User: My target is a tetratricopeptide repeat protein from Chitinimonas, possibly just one domain of it, and my binder is a nanobody.

Target: MGPWPGAAAVGEPLSSDTIRLLTEIGFAAAGRGLMAEAETIFSGLALLRPEAAFPYIGLAITRLNAGQPDEAVRVLERDGLSRCPGNIEIRVFLGLALRLARRGSESDKILLAVLAEAADHDAARLARALLGSP

Starting nanobody: QVQLQESGGGLVQAGGSLRLSCAGSGRTSSILIMAWFRQAPGKEREFVSSITWRSGNTVYRDSVKGRFTIARDNAANAVYLQMNSLKPEDTAVYYCAALDYLDRDLYWGQGTQVTVSS

Here is the predicted structure of the unmutated complex.
Amino acid sequence: MGPWPGAAAVGEPLSSDTIRLLTEIGFAAAGRGLMAEAETIFSGLALLRPEAAFPYIGLAITRLNAGQPDEAVRVLERDGLSRCPGNIEIRVFLGLALRLARRGSESDKILLAVLAEAADHDAARLARALLGSP
Amino acid sequence: QVQLQESGGGLVQAGGSLRLSCAGSGRTSSILIMAWFRQAPGKEREFVSSITWRSGNTVYRDSVKGRFTIARDNAANAVYLQMNSLKPEDTAVYYCAALDYLDRDLYWGQGTQVTVSS
Repeated sequence: MGPWPGAAAVGEPLSSDTIRLLTEIGFAAAGRGLMAEAETIFSGLALLRPEAAFPYIGLAITRLNAGQPDEAVRVLERDGLSRCPGNIEIRVFLGLALRLARRGSESDKILLAVLAEAADHDAARLARALLGSP
Repeated sequence: QVQLQESGGGLVQAGGSLRLSCAGSGRTSSILIMAWFRQAPGKEREFVSSITWRSGNTVYRDSVKGRFTIARDNAANAVYLQMNSLKPEDTAVYYCAALDYLDRDLYWGQGTQVTVSS
């Protein structure tokens, strides 16, 4: 049975432009404190792109903007690193969230590992800046 | 891009006070954290204080806790550092920094000199 007019094939992905727009809307919602809206968008993006880092980083930023750094740590550790093992950007944002949760020694451990593994990665700049803070 | 301009530095006697200001311009809508760092001659740049832009949560380096207060003015896109009970070891160039979560990068001002004499 083939698709009929107007029906999408099962599993057809959203376009790259649609993903980018949703990502921009998610971050705009997070910046405005619209936590439920941002969480809905990034949770949906995580389902659509489970191996991509940006949805988990988006969820974490939403929690950080809401003053919930422990929740940001949880999202990055449990969901982000589970789906994207070893991902450098997620580990750097985890380091940030840990510092904001006043868990500086845990943050140092993760950030020093990032610098040892990937000193030339774009995110390493942020890792270095964070290691200079409590 | 956000652009940052510090002001309020100067020369002050030990035990005195100064208030630093950092004005943000350009794109400020995606700032997560505003922070103060400092750098004494021959030393590495070090964290002083930060404030989470939306929530107002603050962090301080232990050596300044109780003496320095960070505050924000979201309407003015500005952050302030009230520095009391200044000591000679507080002498440094003070830098304002902003973490932009869309760019996922940290932006710096040009710095303002604080000199604390005995």

What is the site like?

Reply: It is mostly helical, with hydrophobic target residues such as Phe27, Leu64, Leu100 and Leu126 alongside charged Glu89, Arg102 and Arg125. All structures and binding effects here are computed, not measured, and may be mistaken. Numbering runs sequentially along each chain, without an antibody scheme.

User: For the first trial, what's p.Ser29Phe/p.Asn57His in the nanobody likely to do to binding?

Reply: Likely nothing, so the starting design remains the parent sequence, the one each trial builds on. In CDR1, either residue 29 only grazes target Gly31. In CDR2, His57 trades a faint contact with target Gly67 for a hydrogen bond to the target's Leu100 backbone, without evident benefit.

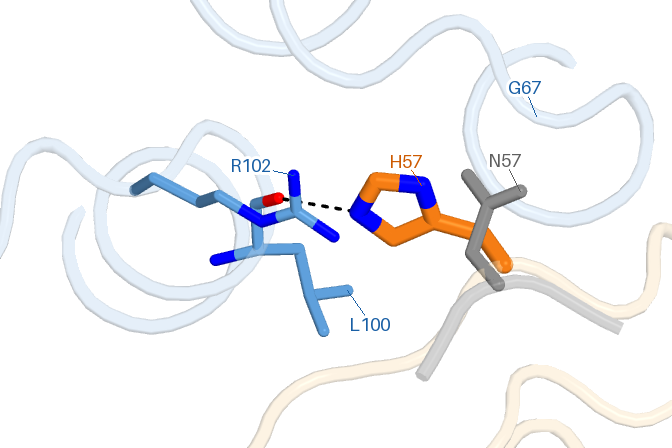
The p.Asn57His replacement, old side chain gray and new orange, with target Gly67, Leu100 and Arg102 in blue. These views use one predicted model apiece and draw its polar contacts as dashes; the discussion ignores those that don't recur across predictions.

User: If p.Trp53Ile/p.Leu102Ala went into the binder, would the complex be more or less stable?

Reply: About equally stable, by prediction, and neither is kept. Binder position 53 in CDR2 has no lasting target contact either way. In CDR3, Ala102 gives up leucine's contact with target Phe27, which suggests that contact is dispensable.

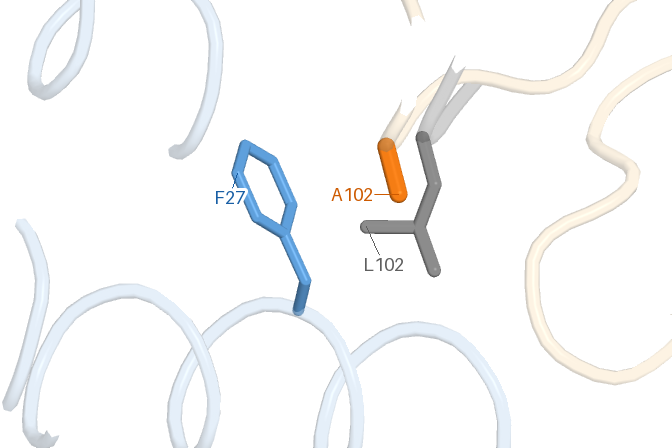
The p.Leu102Ala replacement with target Phe27.

User: Does p.Arg54Thr/p.Tyr101Asn improve complementarity at the interface?

Reply: No, predicted binding worsens, so the pair is dropped. Binder Arg54 in CDR2 lies against target Arg32 and Asn65, hydrogen-bonding to the former's backbone; threonine bonds to Asn65 instead. Binder Tyr101 in CDR3 meets target Phe27 and Ile61 and bonds to the Phe27 and Gly31 backbones, while asparagine retains only Ile61. Either shortening could be responsible, and new contacts elsewhere don't compensate.

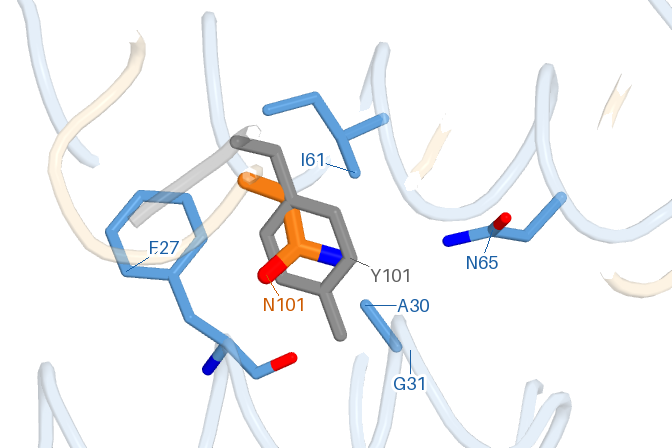
The p.Tyr101Asn replacement with target Phe27, Gly31 and Ile61.

User: What's p.Arg54Ala/p.Leu102Asp likely to do to binding?

Reply: Likely diminish it, so the parent sequence stands. Binder Ala54 still touches target Asn65 but loses Arg32, and binder Asp102 hardly reaches target Phe27. Since alanine is tolerated at 102, losing the arginine is a plausible cause, though a carboxylate beside an aromatic face may carry its own cost.

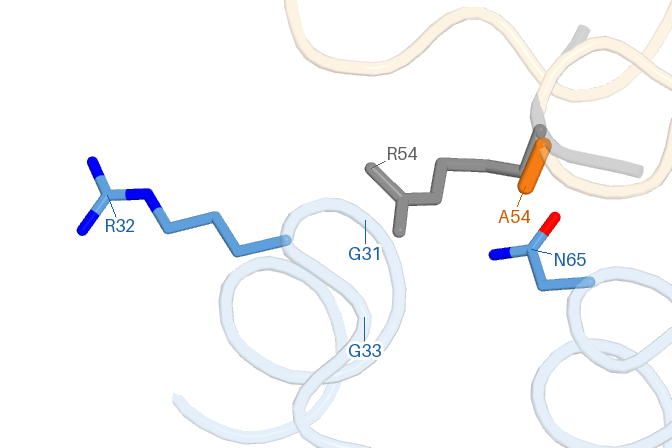
The p.Arg54Ala replacement with target Arg32 and Asn65.

User: Would p.Ser55Gly/p.Val59Ala make the complex more or less stable?

Reply: It is computed to be about equally stable, and isn't adopted. In CDR2, Ser55 skims the target from Leu64 to Gly67, whereas glycine forms a backbone hydrogen bond with target Asn65. Binder Ala59 loses a marginal contact with target Arg102. These changes may be minor or may cancel.

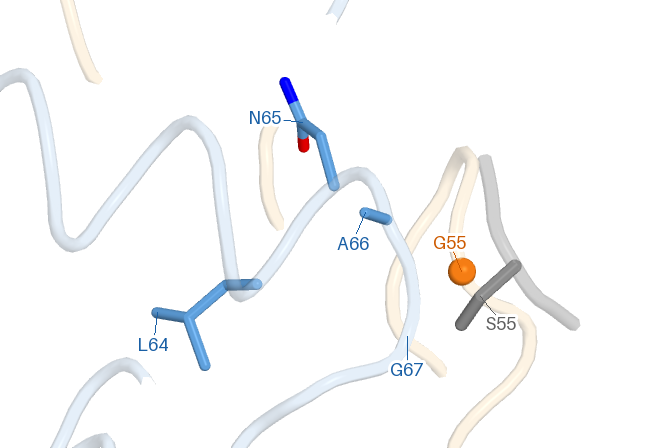
The p.Ser55Gly replacement with target Leu64 through Gly67.

User: Does p.Ser55Phe/p.Leu106Phe improve the fit to the target?

Reply: Yes, predicted binding improves greatly, and this becomes the parent sequence. Binder Phe55 rests against target Gly67, which serine only skims. In CDR3, Leu106 scarcely reaches target Ala129, but Phe106 settles against both Leu126 and Ala129. A broad ring plausibly covers that hydrophobic helix face better, although this trial alone can't divide the credit.

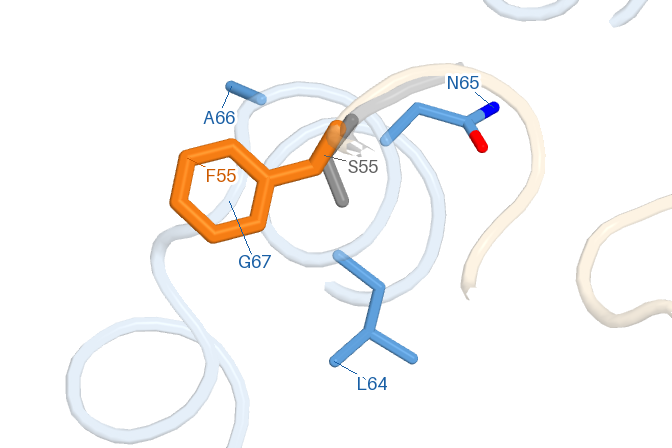
The p.Ser55Phe replacement with target Leu64 through Gly67.

User: What's p.Phe55Ser/p.Tyr101Phe likely to do to binding?

Reply: Likely enhance it, and both are carried forward. Binder position 55 returns to serine and its light contacts. Binder Phe101 loses tyrosine's hydrogen bonds to the target backbone but nestles against Ala30 and Gly31 as well as Phe27 and Ile61. This largely nonpolar patch may prefer a ring with no hydroxyl to bury. The advantage also survives without Phe55, pointing toward Phe106 for the earlier gain.

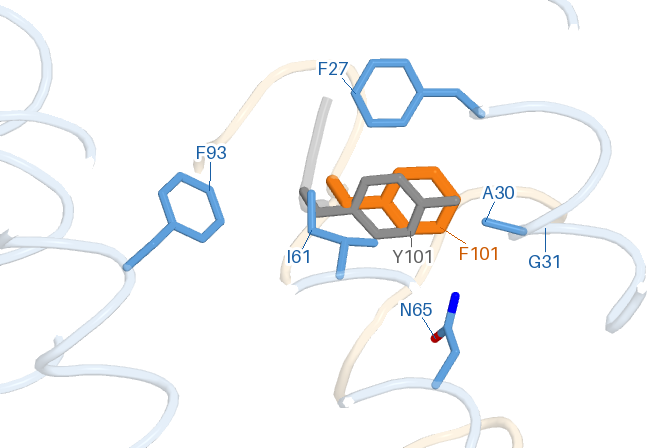
The p.Tyr101Phe replacement with target Phe27, Ala30, Gly31 and Ile61.

User: With p.Ser29His/p.Phe106Lys, would the complex be more or less stable?

Reply: Much less stable, by prediction, so both are discarded. Binder residue 29 stays peripheral, near target Gly31. In the parent sequence, Phe106 now spans target Leu126, Ala129 and Leu130, while lysine keeps only Ala129. A flexible, charged side chain is probably a poor cover for those leucines.

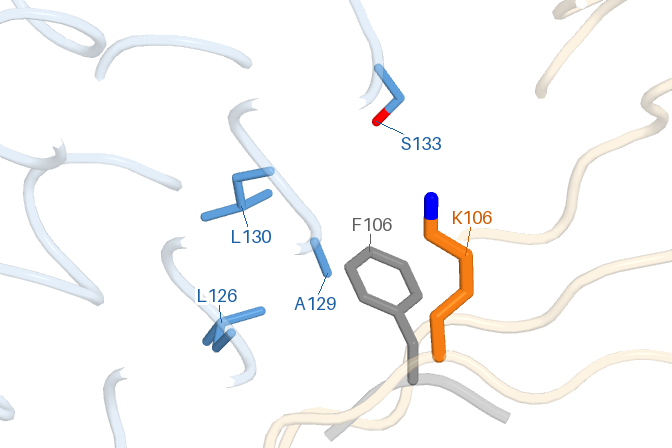
The p.Phe106Lys replacement with target Leu126, Ala129 and Leu130.

User: Does p.Ile31Val/p.Asn57Pro improve complementarity?

Reply: No, modelled binding is essentially unchanged, and the parent sequence stays. Either residue 31 in CDR1 merely brushes target Asn65. Binder Asn57 now hydrogen-bonds to target Arg102 and the Leu100 backbone; proline gives that up and leans on target Gly67. New bonds from binder Ser55 to the target's Asn65 and Gly67 backbones may offset the loss.

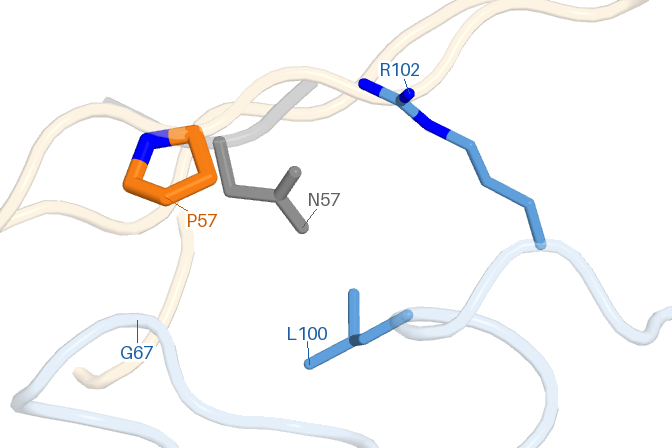
The p.Asn57Pro replacement with target Gly67, Leu100 and Arg102.

User: What's p.Ser55Leu/p.Phe106Tyr likely to do to binding?

Reply: Likely very little, so neither is retained. Binder Leu55 contacts target Gly67 more closely than serine does, and binder Tyr106 holds target Leu126 and Ala129 but not Leu130. The nanobody shifts, gaining some contacts and losing others. Keeping an aromatic ring at 106 may explain the tolerance.

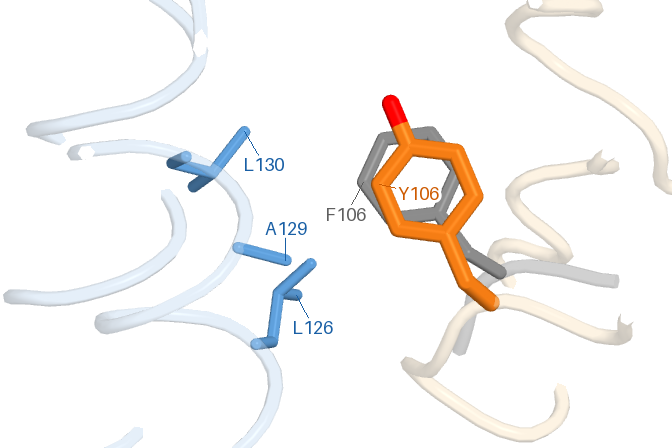
The p.Phe106Tyr replacement with target Leu126, Ala129 and Leu130.

User: If p.Asn57Phe/p.Thr58Tyr went in, would the complex be more or less stable?

Reply: It is expected to be far less stable, and the pair is set aside. Binder Phe57 exchanges hydrogen bonds with target Leu100 and Arg102 for contact with Gly67 and Pro69. Binder residue 58 keeps its backbone bond to target Arg102. The nanobody repositions, perhaps to accommodate adjacent bulky rings in CDR2, but neither can be singled out.

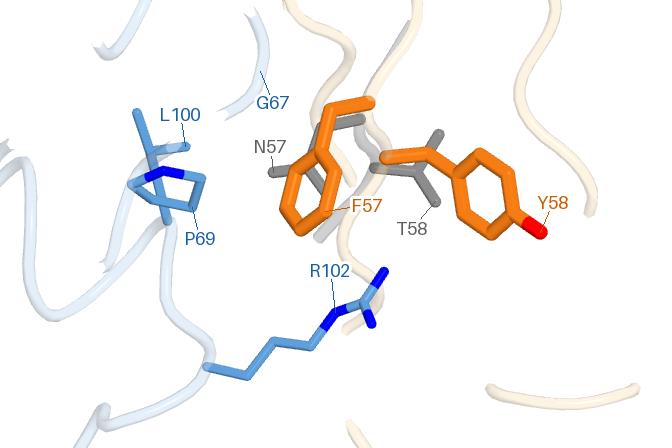
The p.Asn57Phe/p.Thr58Tyr replacements with target Gly67, Pro69, Leu100 and Arg102.

User: Does p.Arg54Tyr/p.Asn57Ser make the surfaces more complementary?

Reply: No, predicted binding worsens sharply, so the parent sequence holds. There, binder Arg54 bonds to the target's Gly31 backbone and touches Gly33 and Asn65. Tyrosine lacks that bond and lies along target Arg32, Gly33 and Met35. Binder Ser57 loses asparagine's hydrogen bonds and only grazes target Gly67. Proline loses them without penalty, which casts suspicion on Tyr54, though the proline variant has possible compensation that this one lacks.

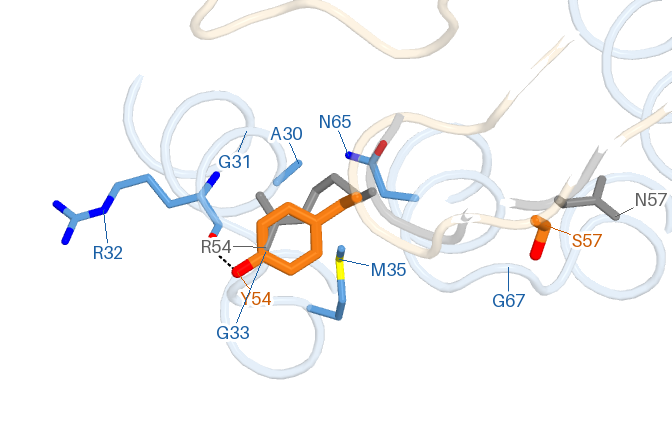
The p.Arg54Tyr/p.Asn57Ser replacements with target Gly31, Arg32, Gly33, Met35, Asn65 and Gly67.

User: What's p.Leu32Gln/p.Ser55Pro likely to do to binding?

Reply: Likely diminish it severely, and neither is kept. In the parent sequence, Leu32 of CDR1 sits against target Leu64 and Asn65, which binder Ser55 also skims. The variant can't be placed reliably on the target, so there are no new contacts to explain the result. Glutamine might spoil a hydrophobic contact, or proline might distort CDR2.

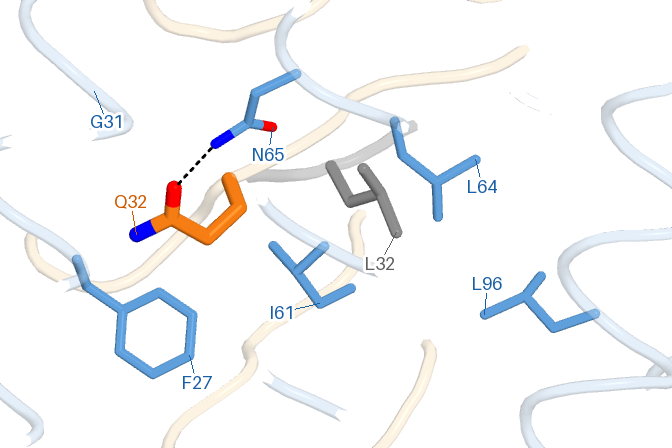
The p.Leu32Gln replacement with target Ile61, Leu64 and Asn65.

User: Would the complex be more or less stable with p.Ser55Gly/p.Asn57Arg?

Reply: Far less stable, as modelled, so this pair is dropped. Binder Gly55 loses serine's faint contacts. Binder Arg57 keeps the bond to the target's Leu100 backbone, but brings positive charge close to target Arg102, asparagine's other partner. Since glycine at 55 is tolerated in an earlier trial, repulsion is the likelier cause, though binder Leu32, Val59 and Phe106 also lose contacts.

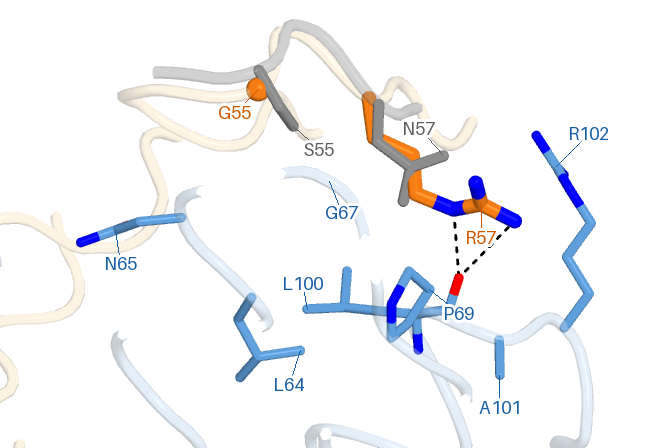
The p.Ser55Gly/p.Asn57Arg replacements with target Asn65, Gly67, Leu100 and Arg102.

User: Does p.Thr52Val/p.Phe106Glu improve the fit?

Reply: No, computed binding is much weaker, and the parent sequence remains. In CDR2, Val52 firms up threonine's slight contact with target Leu100. Binder Glu106 forms a salt bridge with target Arg125 and keeps Ala129, but abandons Leu126 and Leu130. The ion pair apparently can't repay the lost hydrophobic coverage, echoing the lysine result.

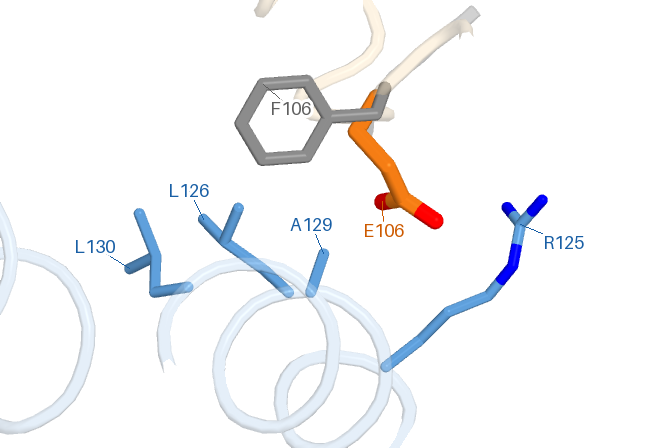
The p.Phe106Glu replacement with target Arg125, Leu126, Ala129 and Leu130.

User: What's p.Asn57Tyr/p.Phe106Leu likely to do to binding?

Reply: Likely diminish it greatly, so neither goes forward. Binder Tyr57 touches target Pro69 and still hydrogen-bonds to Arg102, but loses the Leu100 backbone. Binder Leu106 reaches target Leu126 and Ala129 without Leu130, and binder Arg54 loses its bond to target Gly31. The tolerated Tyr106 variant shares those last losses, so bulk at 57 or the missing ring at 106 may matter more.

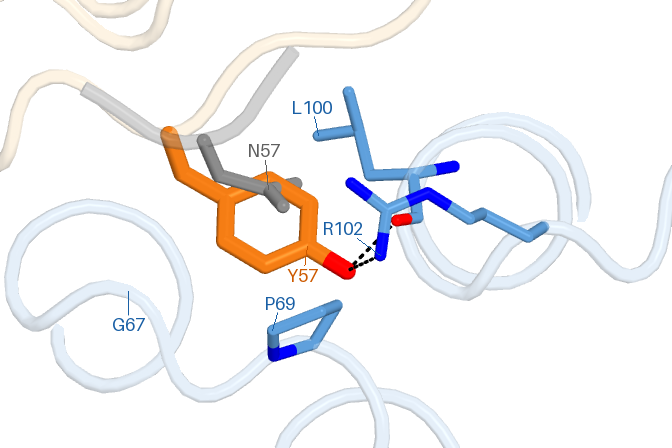
The p.Asn57Tyr replacement with target Pro69, Leu100 and Arg102.

User: Which design comes out best overall?

Reply: The one carrying p.Tyr101Phe/p.Leu106Phe relative to the start. It is predicted to bind far better than the starting nanobody, with a confidently modelled interface.

Final nanobody: QVQLQESGGGLVQAGGSLRLSCAGSGRTSSILIMAWFRQAPGKEREFVSSITWRSGNTVYRDSVKGRFTIARDNAANAVYLQMNSLKPEDTAVYYCAALDFLDRDFYWGQGTQVTVSS

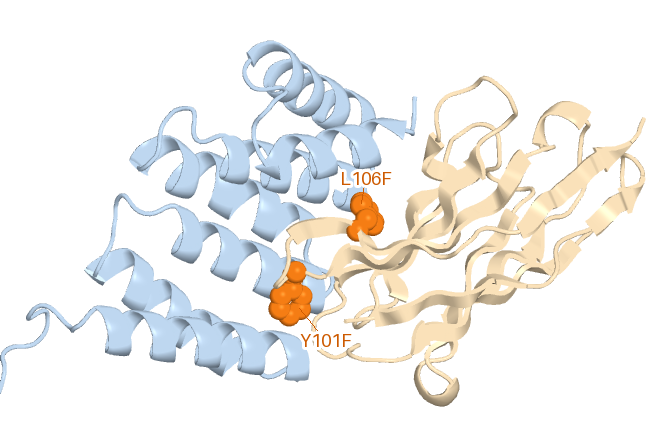
The whole final complex, target pale blue and binder pale orange, with the side chains of p.Tyr101Phe/p.Leu106Phe as orange spheres.

User: What does this target want from a binder?

Reply: The predictions favor aromatic CDR3 side chains over its hydrophobic patches: phenylalanine at 101 against target Phe27, Ala30, Gly31 and Ile61, and phenylalanine at 106 against target Leu126, Ala129 and Leu130, where tyrosine also seems acceptable.

They also favor keeping binder Arg54, whose long side chain offers hydrogen bonds to the target backbone, along with hydrophobic Leu32 and compact, neutral Asn57, although histidine and proline are each tolerated at 57 in one setting. Binder Arg104 and Asp105 pair with target Glu89 and Arg125, and binder Ile33, Phe47 and Leu99 add contacts, but these go untested. Binder positions 29, 31 and 53 appear to contribute little.

The predictions argue against charge at binder position 106, a small polar residue at 101, positive charge at 57 beside target Arg102, bulky rings at 57 and 58, and glutamine at 32 combined with proline at 55. Because every trial pairs its replacements, each preference for a single position remains an inference.